Designing a nanobody against an Ostreococcus tauri L-PSP-like protein

How does a binder grip a surface where a few nonpolar side chains lie among many charged ones? Covering nonpolar groups is generally favorable, but pulling charges out of water is costly unless they find partners. The endoribonuclease L-PSP/chorismate mutase-like protein from Ostreococcus tauri poses this problem at a site made mostly of helix and loops. The binder is a 119-residue nanobody.

Target sequence: MSTRAIERDGVDDPRMSQIVKHNGIAYFSGQVGASSDNVREQTIETLAKCDALLKRAGTDRSHLLTCMVWLKDIKDAPEFNEVYNAWIDKENKPTRACVQAELARPTLLVEVQFTAAIPE

Starting binder: EVQLVESGGGLVQPGGSLRLSCAASGRTSDIVSNGWFRQAPGQEREFVALIVASDGLTDYSDSAKGRFTISRDNAKNTVYLQMNSLKPEDTGVYFCAAPVLRGSDGGYWGQGTQVTVSS

The two are predicted to dock like this:
């Protein structure tokens, strides 16, 4: 199979794929945790979804490449980081940006988007 | 589809205990975490406890810490909330939630079970 083939998974949403694989890299849609009204619990839910996507793509946290973090209120960064730092593979940390942004709905406080290498 | 059914609510005196159950059916492999939330009359729904499906990591609200324990029986697809040392402020409808891995931020909620703590 050509390494240039594009594989897509999680295509139920008409606007996006949850996972795109190309040339040994998995690209993931941004994830949110909508069940709770606070940043800590939204972060836990968000990262649990990210773990599920990593597993579905055949990879894991030790292969993370990039991380984009959007916070509705940048003052929540310490609380987000408390959960994130406990979750991340400390020996294999991805690159990261963490910025403030208005999210797609007013109740959303956190969105996280990763890319990861797919092990052979 | 996932269906969630809560049970175990009831009337209890302050200091008492209750165990809530949330039985999941359908496509339960899509569930990434399970959570308990509660809603008192005239209040917004609030987080109580969660358990991550993959590794069993738990977290609790400040009001639940030390009194409530969330657990999961994978063989029965059932999540429990053991509630000890109940207080009148714990009164409310308790909802089970199960976020799933989908393109939307959709998840499943049960219909709720009433917990009433009064003397």
């Amino acid at each position: 199979m050509s390494t240039r083939a594009i594989e897509r998974d999680g295509v139920d949403d008409p606007r996006m794929s949850q996972i795109v694989k190309h040339n040994g890299i998995a690209y993931f849609s941004g994830q949110v945790g909508a069940s709770s009204d606070n940043v800590r619990e939204q972060t836990i839910e968000t990262l649990a979804k990210c773990d599920a996507l990593l597993k579905r793509a055949g990879t894991d946290r030790s292969h993370l490449l990039t991380c984009m973090v959007w916070l509705k209120d940048i003052k929540d960064a310490p609380e987000f980081n408390e959960v994130y730092n406990a979750w991340i593979d400390k020996e294999n940390k991805p690159t990261r940006a963490c910025v403030q942004a208005e999210l797609a709905r007013p109740t959303l406080l956190v969105e996280v988007q990763f890319t990861a290498a797919i092990p052979e | 589809e996932v269906q969630l059914v809560e049970s175990g609510g009831g009337l209890v005196q302050p200091g008492g205990s209750l165990r809530l159950s949330c039985a999941a059916s359908g496509r339960t492999s899509d569930i990434v975490s399970n959570g308990w939330f509660r809603q008192a009359p005239g209040q917004e729904r609030e987080f109580v406890a969660l358990i991550v499906a993959s590794d069993g990591l738990t977290d609790y609200s400040d009001s639940a810490k030390g009194r409530f324990t969330i657990s999961r029986d994978n063989a029965k697809n059932t999540v429990y909330l053991q509630m000890n040392s109940l207080k009148p402020e714990d009164t409310g409808v308790y909802f089970c939630a199960a976020p799933v891995l989908r393109g939307s931020d959709g998840g499943y909620w049960g219909q709720g079970t009433q917990v009433t703590v009064s003397s």

Nothing here is measured; every structure and outcome is a computed prediction. Numbering is sequential along each chain and follows no antibody scheme. Each round alters the running best, initially the starting binder, and is compared with it.

1. Q: Does p.Arg102Ser in CDR3 undermine what the starting binder already does well? A: No, it is predicted to build on it, and the change is carried forward. Binder Arg102 forms a salt bridge with target Asp12, whereas serine makes no lasting contact. The contacts alone do not explain the gain, though the bridge may not repay the cost of restraining and desolvating a long, charged side chain.

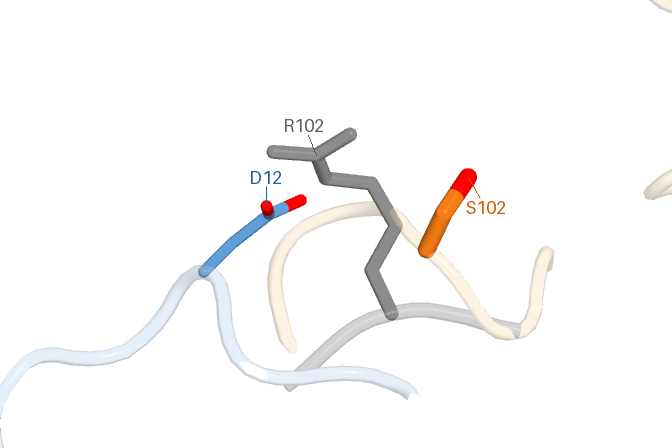
The p.Arg102Ser change beside target Asp12, with the old side chain gray, the new one orange and the target blue. Only one of the repeated predictions is pictured each time, with dashes for its possible hydrogen bonds; the text follows the consensus of the predictions, so the two can differ.

2. Q: Does the p.Ser104Tyr variant lose or gain affinity? A: Neither, by prediction, so the running best stands. In CDR3, Ser104 has no regular partner. Tyrosine lies against target Met16, Val32, Ala104, Leu108 and Glu111, with a hydrogen bond to Glu111 and a backbone hydrogen bond to Lys49. Binder Leu101 and Gly103 also gain backbone hydrogen bonds to target Gln18. Rearrangement or desolvation may offset these additions.

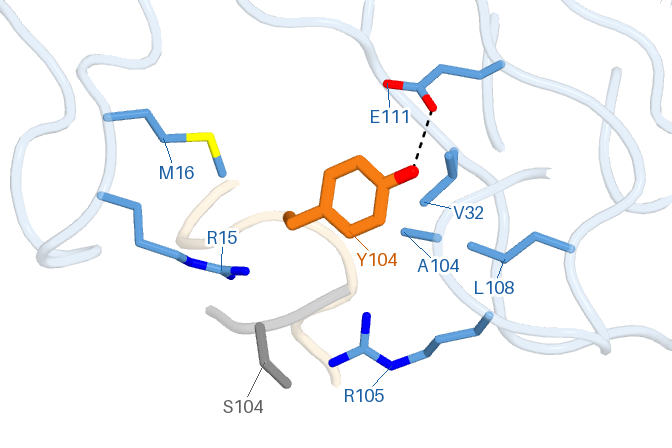
The p.Ser104Tyr change with target Met16, Val32, Ala104, Leu108 and Glu111, the old binder laid onto the new pose.

3. Q: Would you expect p.Val32Leu with p.Val52Ile to help the binder engage the target? A: No, the pair is predicted to hinder engagement severely and is dropped. In CDR1, Val32 rests against target Ala48 and Lys49, while Val52 in CDR2 only grazes target Ile44 and Ala48. The variant cannot be placed reliably. Added bulk may crowd the helix, but this round cannot separate the two changes.

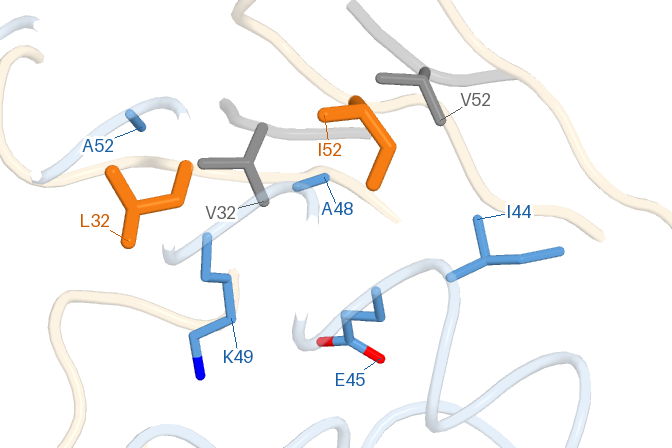
The p.Val32Leu and p.Val52Ile changes with target Ile44, Ala48 and Lys49.

4. Q: True or false: p.Val32Leu alone would cost some binding. A: True, the predicted loss is large, and valine stays. Its fit against target Ala48 and Lys49 gives way to an uncertain binding arrangement. This change is therefore damaging by itself, perhaps because leucine reaches too far for a position so close to the helix.

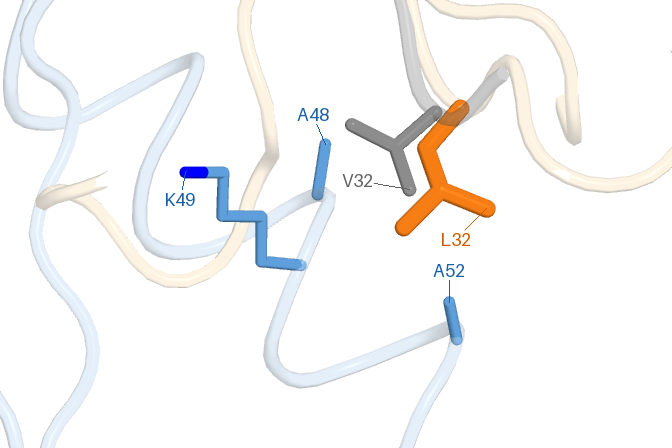
The p.Val32Leu variant laid onto the earlier pose, with target Ala48, Lys49 and Ala52.

5. Q: Could p.Asp59Gly in CDR2 boost binding? A: No, it is predicted to reduce binding sharply and is set aside. Binder Asp59 sits against target Arg40, Glu41 and Ile44, forming a salt bridge with Arg40 despite the nearby negative charge of Glu41. With glycine, no dependable complex emerges. Losing the bridge and packing probably outweighs any relief from repulsion.

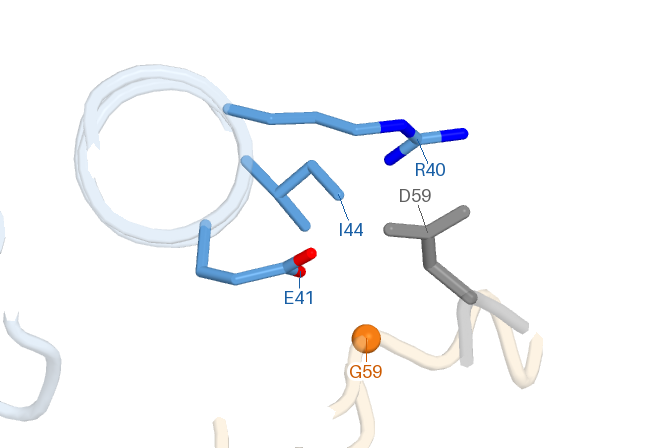
The p.Asp59Gly change with target Arg40, Glu41 and Ile44.

6. Q: Does p.Asp55Tyr undermine what the running best does well? A: Yes, it badly undermines predicted binding and is discarded. In CDR2, Asp55 has no persistent target contact, yet the tyrosine variant has no convincing placement. The contacts do not explain this; aspartate might support the loop's shape, or the ring might not fit.

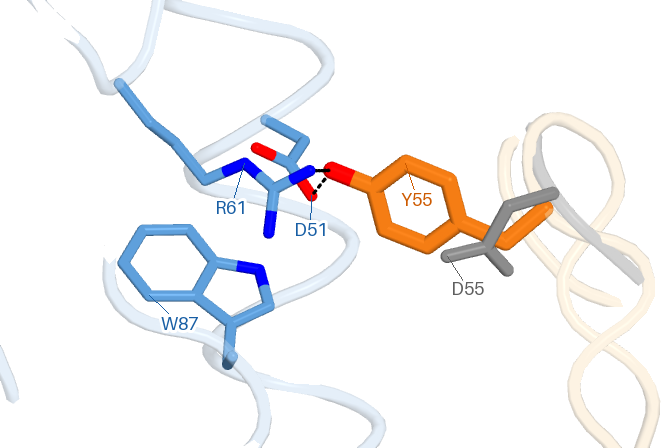
The p.Asp55Tyr change with target Asp51, Arg61 and Trp87.

7. Q: Does combining p.Leu50Arg with p.Asp59Asn lose or gain affinity? A: It loses a great deal of predicted affinity, and neither change is kept. In CDR2, Leu50 covers target Glu41 and Ile44, while Asp59 pairs with target Arg40. The variant's position is unresolved. Placing a charge against nonpolar Ile44 and neutralizing the partner of Arg40 could each contribute.

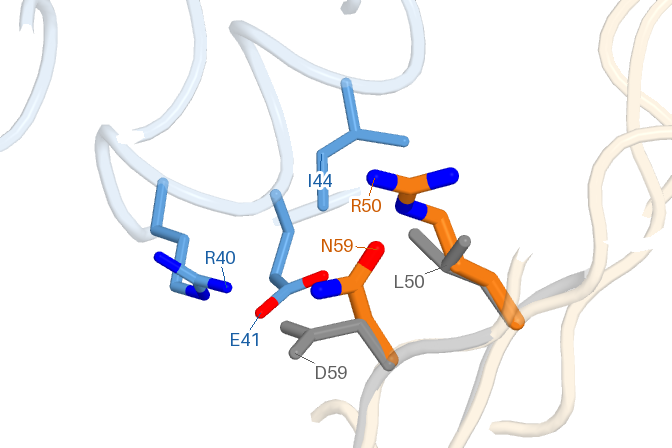
The p.Leu50Arg and p.Asp59Asn variant laid onto the earlier pose, with target Arg40, Glu41 and Ile44.

8. Q: Would you expect p.Ala53Val with p.Leu101Ile to help engagement? A: Yes, the pair is predicted to help, and both join the running best. At CDR2 position 53, neither residue holds a target contact. In CDR3, Ile101 meets target Lys49, Ala52 and Leu53, just as leucine does, so the contacts leave the gain unexplained. Both new residues are beta-branched and might steady their loops, but neither can be credited alone.

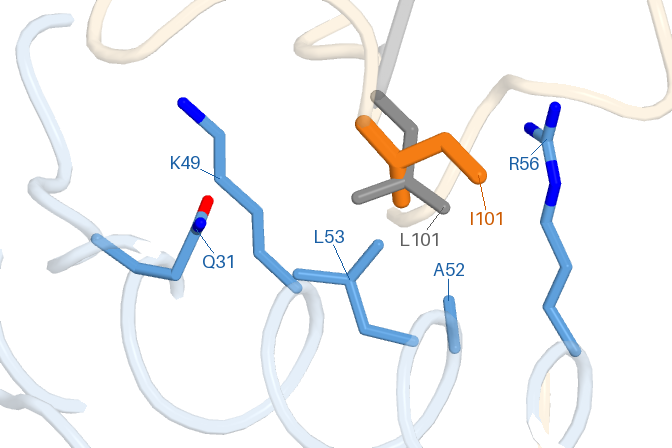
The p.Leu101Ile change with target Lys49, Ala52 and Leu53.

9. Q: True or false: p.Asp59Pro with p.Asp105Val would cost some binding. A: True, modelled binding falls steeply, and both aspartates stay. Binder Asp59 forms a salt bridge with target Arg40, and CDR3 Asp105 forms another with target Arg105. Neither replacement can pair with a charge, and no trustworthy complex results. The lost charges may be responsible, though proline could also distort the backbone.

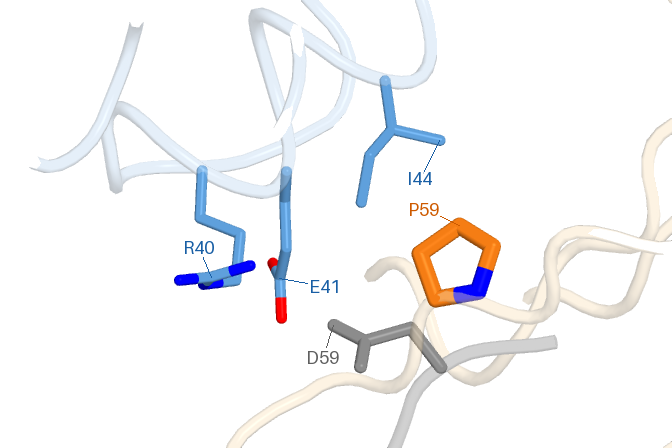
The p.Asp59Pro change with target Arg40, Glu41 and Ile44.

10. Q: Could p.Leu57Arg in CDR2 strengthen binding? A: No, it is expected to weaken binding greatly and is dropped. Binder Leu57 makes a nonpolar contact with target Ile44, while the arginine variant finds no clear seat. A charged group that prefers water is plausibly a poor cover for isoleucine.

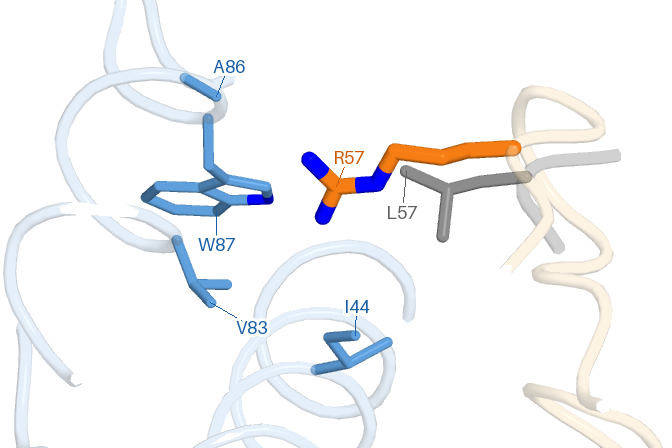
The p.Leu57Arg change with target Ile44, Val83, Ala86 and Trp87.

11. Q: Do p.Val52Ser and p.Ile101Pro undermine the running best? A: Yes, the predicted damage is severe, and neither is retained. Binder Val52 brushes target Ile44 and Ala48, and binder Ile101 leans on target Lys49, Ala52 and Leu53. How the variant would sit is unclear. Serine offers less nonpolar surface and proline may bend CDR3, so either could be responsible.

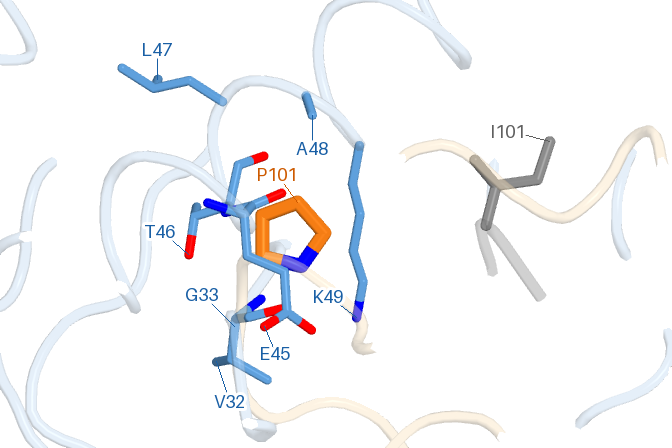
The p.Ile101Pro change laid onto the earlier pose, with target Glu45, Ala48 and Lys49.

12. Q: Does the binder lose or gain affinity with p.Asp59Tyr and p.Gly103Asp? A: Its computed affinity drops heavily, so the running best stands. Tyrosine removes the charge that pairs with target Arg40, while aspartate adds bulk and charge where CDR3 Gly103 skims target Gln18. No reliable placement follows. This fits a need for binder Asp59, although the second change clouds that inference.

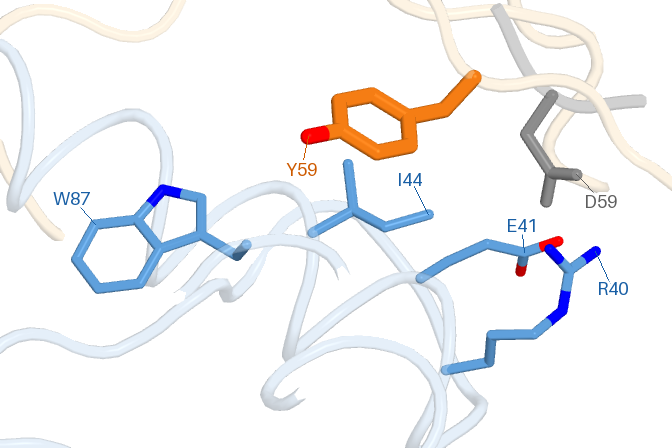
The p.Asp59Tyr change with target Arg40, Glu41, Ile44 and Trp87.

13. Q: Would you expect p.Ala97Gly with p.Gly103Ala, both in CDR3, to help engagement? A: No, they are predicted to hinder it and are left behind. Binder position 97 loses a faint contact with target Ser35, and position 103 trades a light touch on target Gln18 for one on Lys49. Binder Asp105 gains a backbone hydrogen bond to target Arg105. Moving a glycine may alter the loop's preferred shape enough to outweigh that bond.

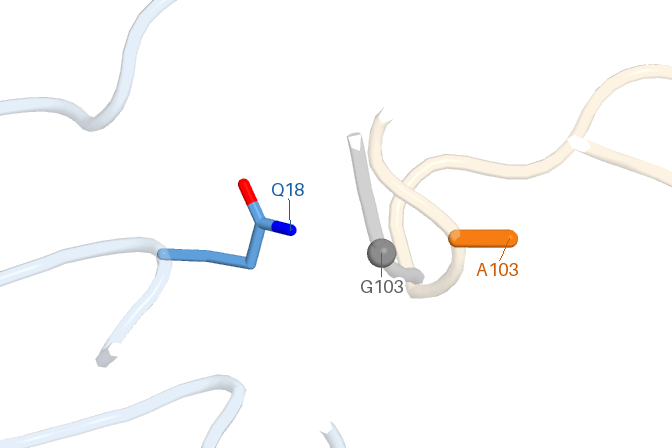
The p.Gly103Ala change with target Gln18.

14. Q: True or false: p.Ser104Tyr would cost the present running best some binding. A: False; predicted binding stays about level, and serine remains. Where binder Ser104 has no stable partner, tyrosine contacts target Val32, Ala104 and Glu111 and hydrogen-bonds to Glu111. As in round 2, added contact brings no clear benefit, possibly because covering the glutamate carries its own cost.

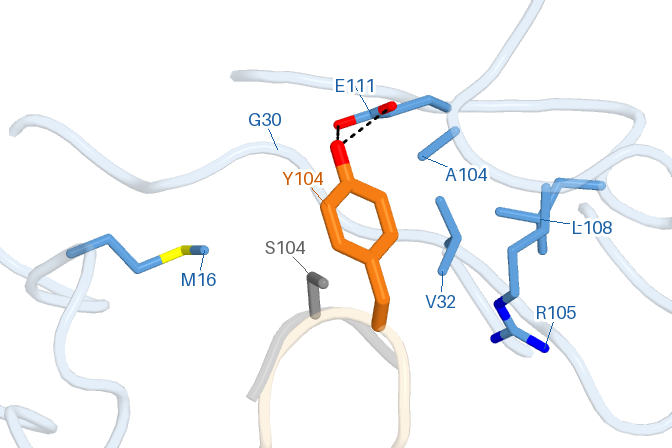
The p.Ser104Tyr change with target Val32, Ala104 and Glu111.

15. Q: Could p.Gly107Pro in CDR3 boost binding? A: Yes, it is predicted to, and it is carried forward. Glycine makes no sustained contact, whereas proline nestles against target Ala34 and Ser35. Meanwhile, binder Ile101 loses contact with target Leu53, binder Trp109 leaves target Ser35, and binder Glu44 approaches the similarly charged target Asp37. The new packing and a stiffer backbone probably outweigh these costs.

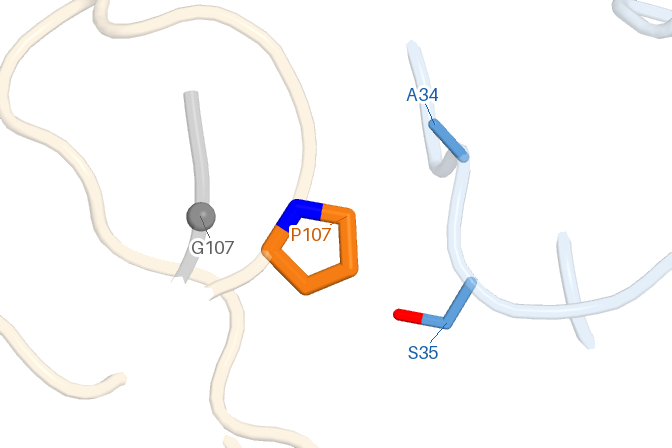
The p.Gly107Pro change with target Ala34 and Ser35.

16. Q: Does p.Val32Ile in CDR1 undermine what the running best does well? A: Yes, predicted binding weakens, and valine stays. Isoleucine keeps the contacts with target Ala48 and Lys49. Binder Ile101 regains target Leu53, but binder Leu57 comes off target Ile44, suggesting that the extra bulk tilts the binder. Sharing valine's branching may explain why isoleucine does less harm than leucine.

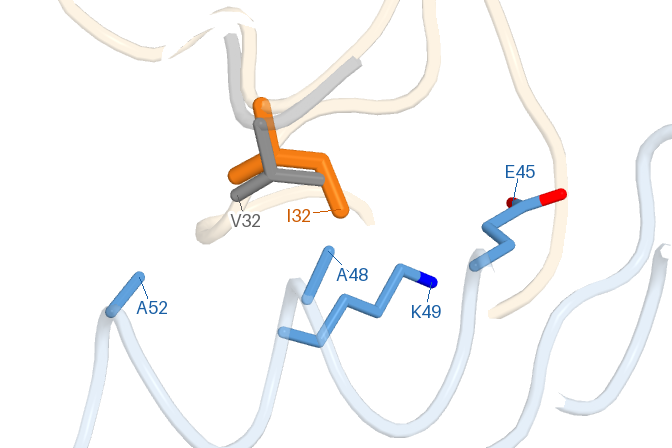
The p.Val32Ile change with target Glu45, Ala48, Lys49 and Ala52.

The best design overall comes from round 15 and carries p.Ala53Val, p.Leu101Ile, p.Arg102Ser and p.Gly107Pro. It is predicted to be far better than the starting binder, and its interface is modelled with confidence.

Final binder: EVQLVESGGGLVQPGGSLRLSCAASGRTSDIVSNGWFRQAPGQEREFVALIVVSDGLTDYSDSAKGRFTISRDNAKNTVYLQMNSLKPEDTGVYFCAAPVISGSDGPYWGQGTQVTVSS

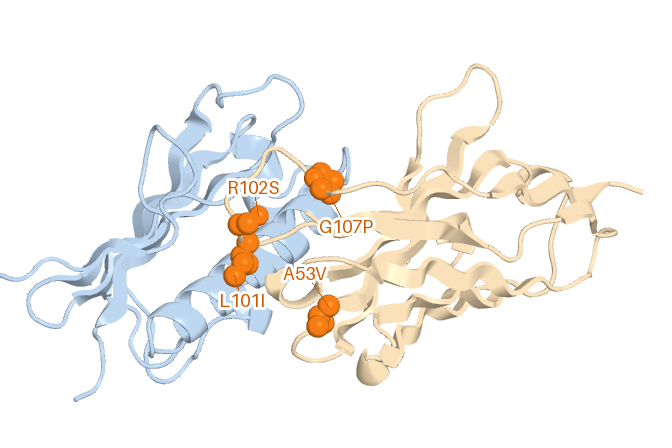
The whole final complex, with the target pale blue, the binder pale orange and side chains that differ from the start as orange spheres.

What does this target want? The predictions favor closely fitted nonpolar side chains along its helix: binder Val32 on target Ala48 and Lys49, binder Leu50 and Leu57 on target Ile44, binder Pro99 on target Glu45, and binder Ile101 on target Ala52. Framework Phe47 covers target Glu41, while binder Phe37 and Pro107 meet the target loop from Ala34 to Ser36. The best-supported charge pair is binder Asp59 with target Arg40.

Elsewhere in the binder, the predictions favor serine over arginine at 102, aspartate over tyrosine at 55, and Val53 together with Ile101. They argue against enlarging Val32, putting arginine at 57 or removing the charge at 59, and they give no clear reward for the extra contacts of tyrosine at 104.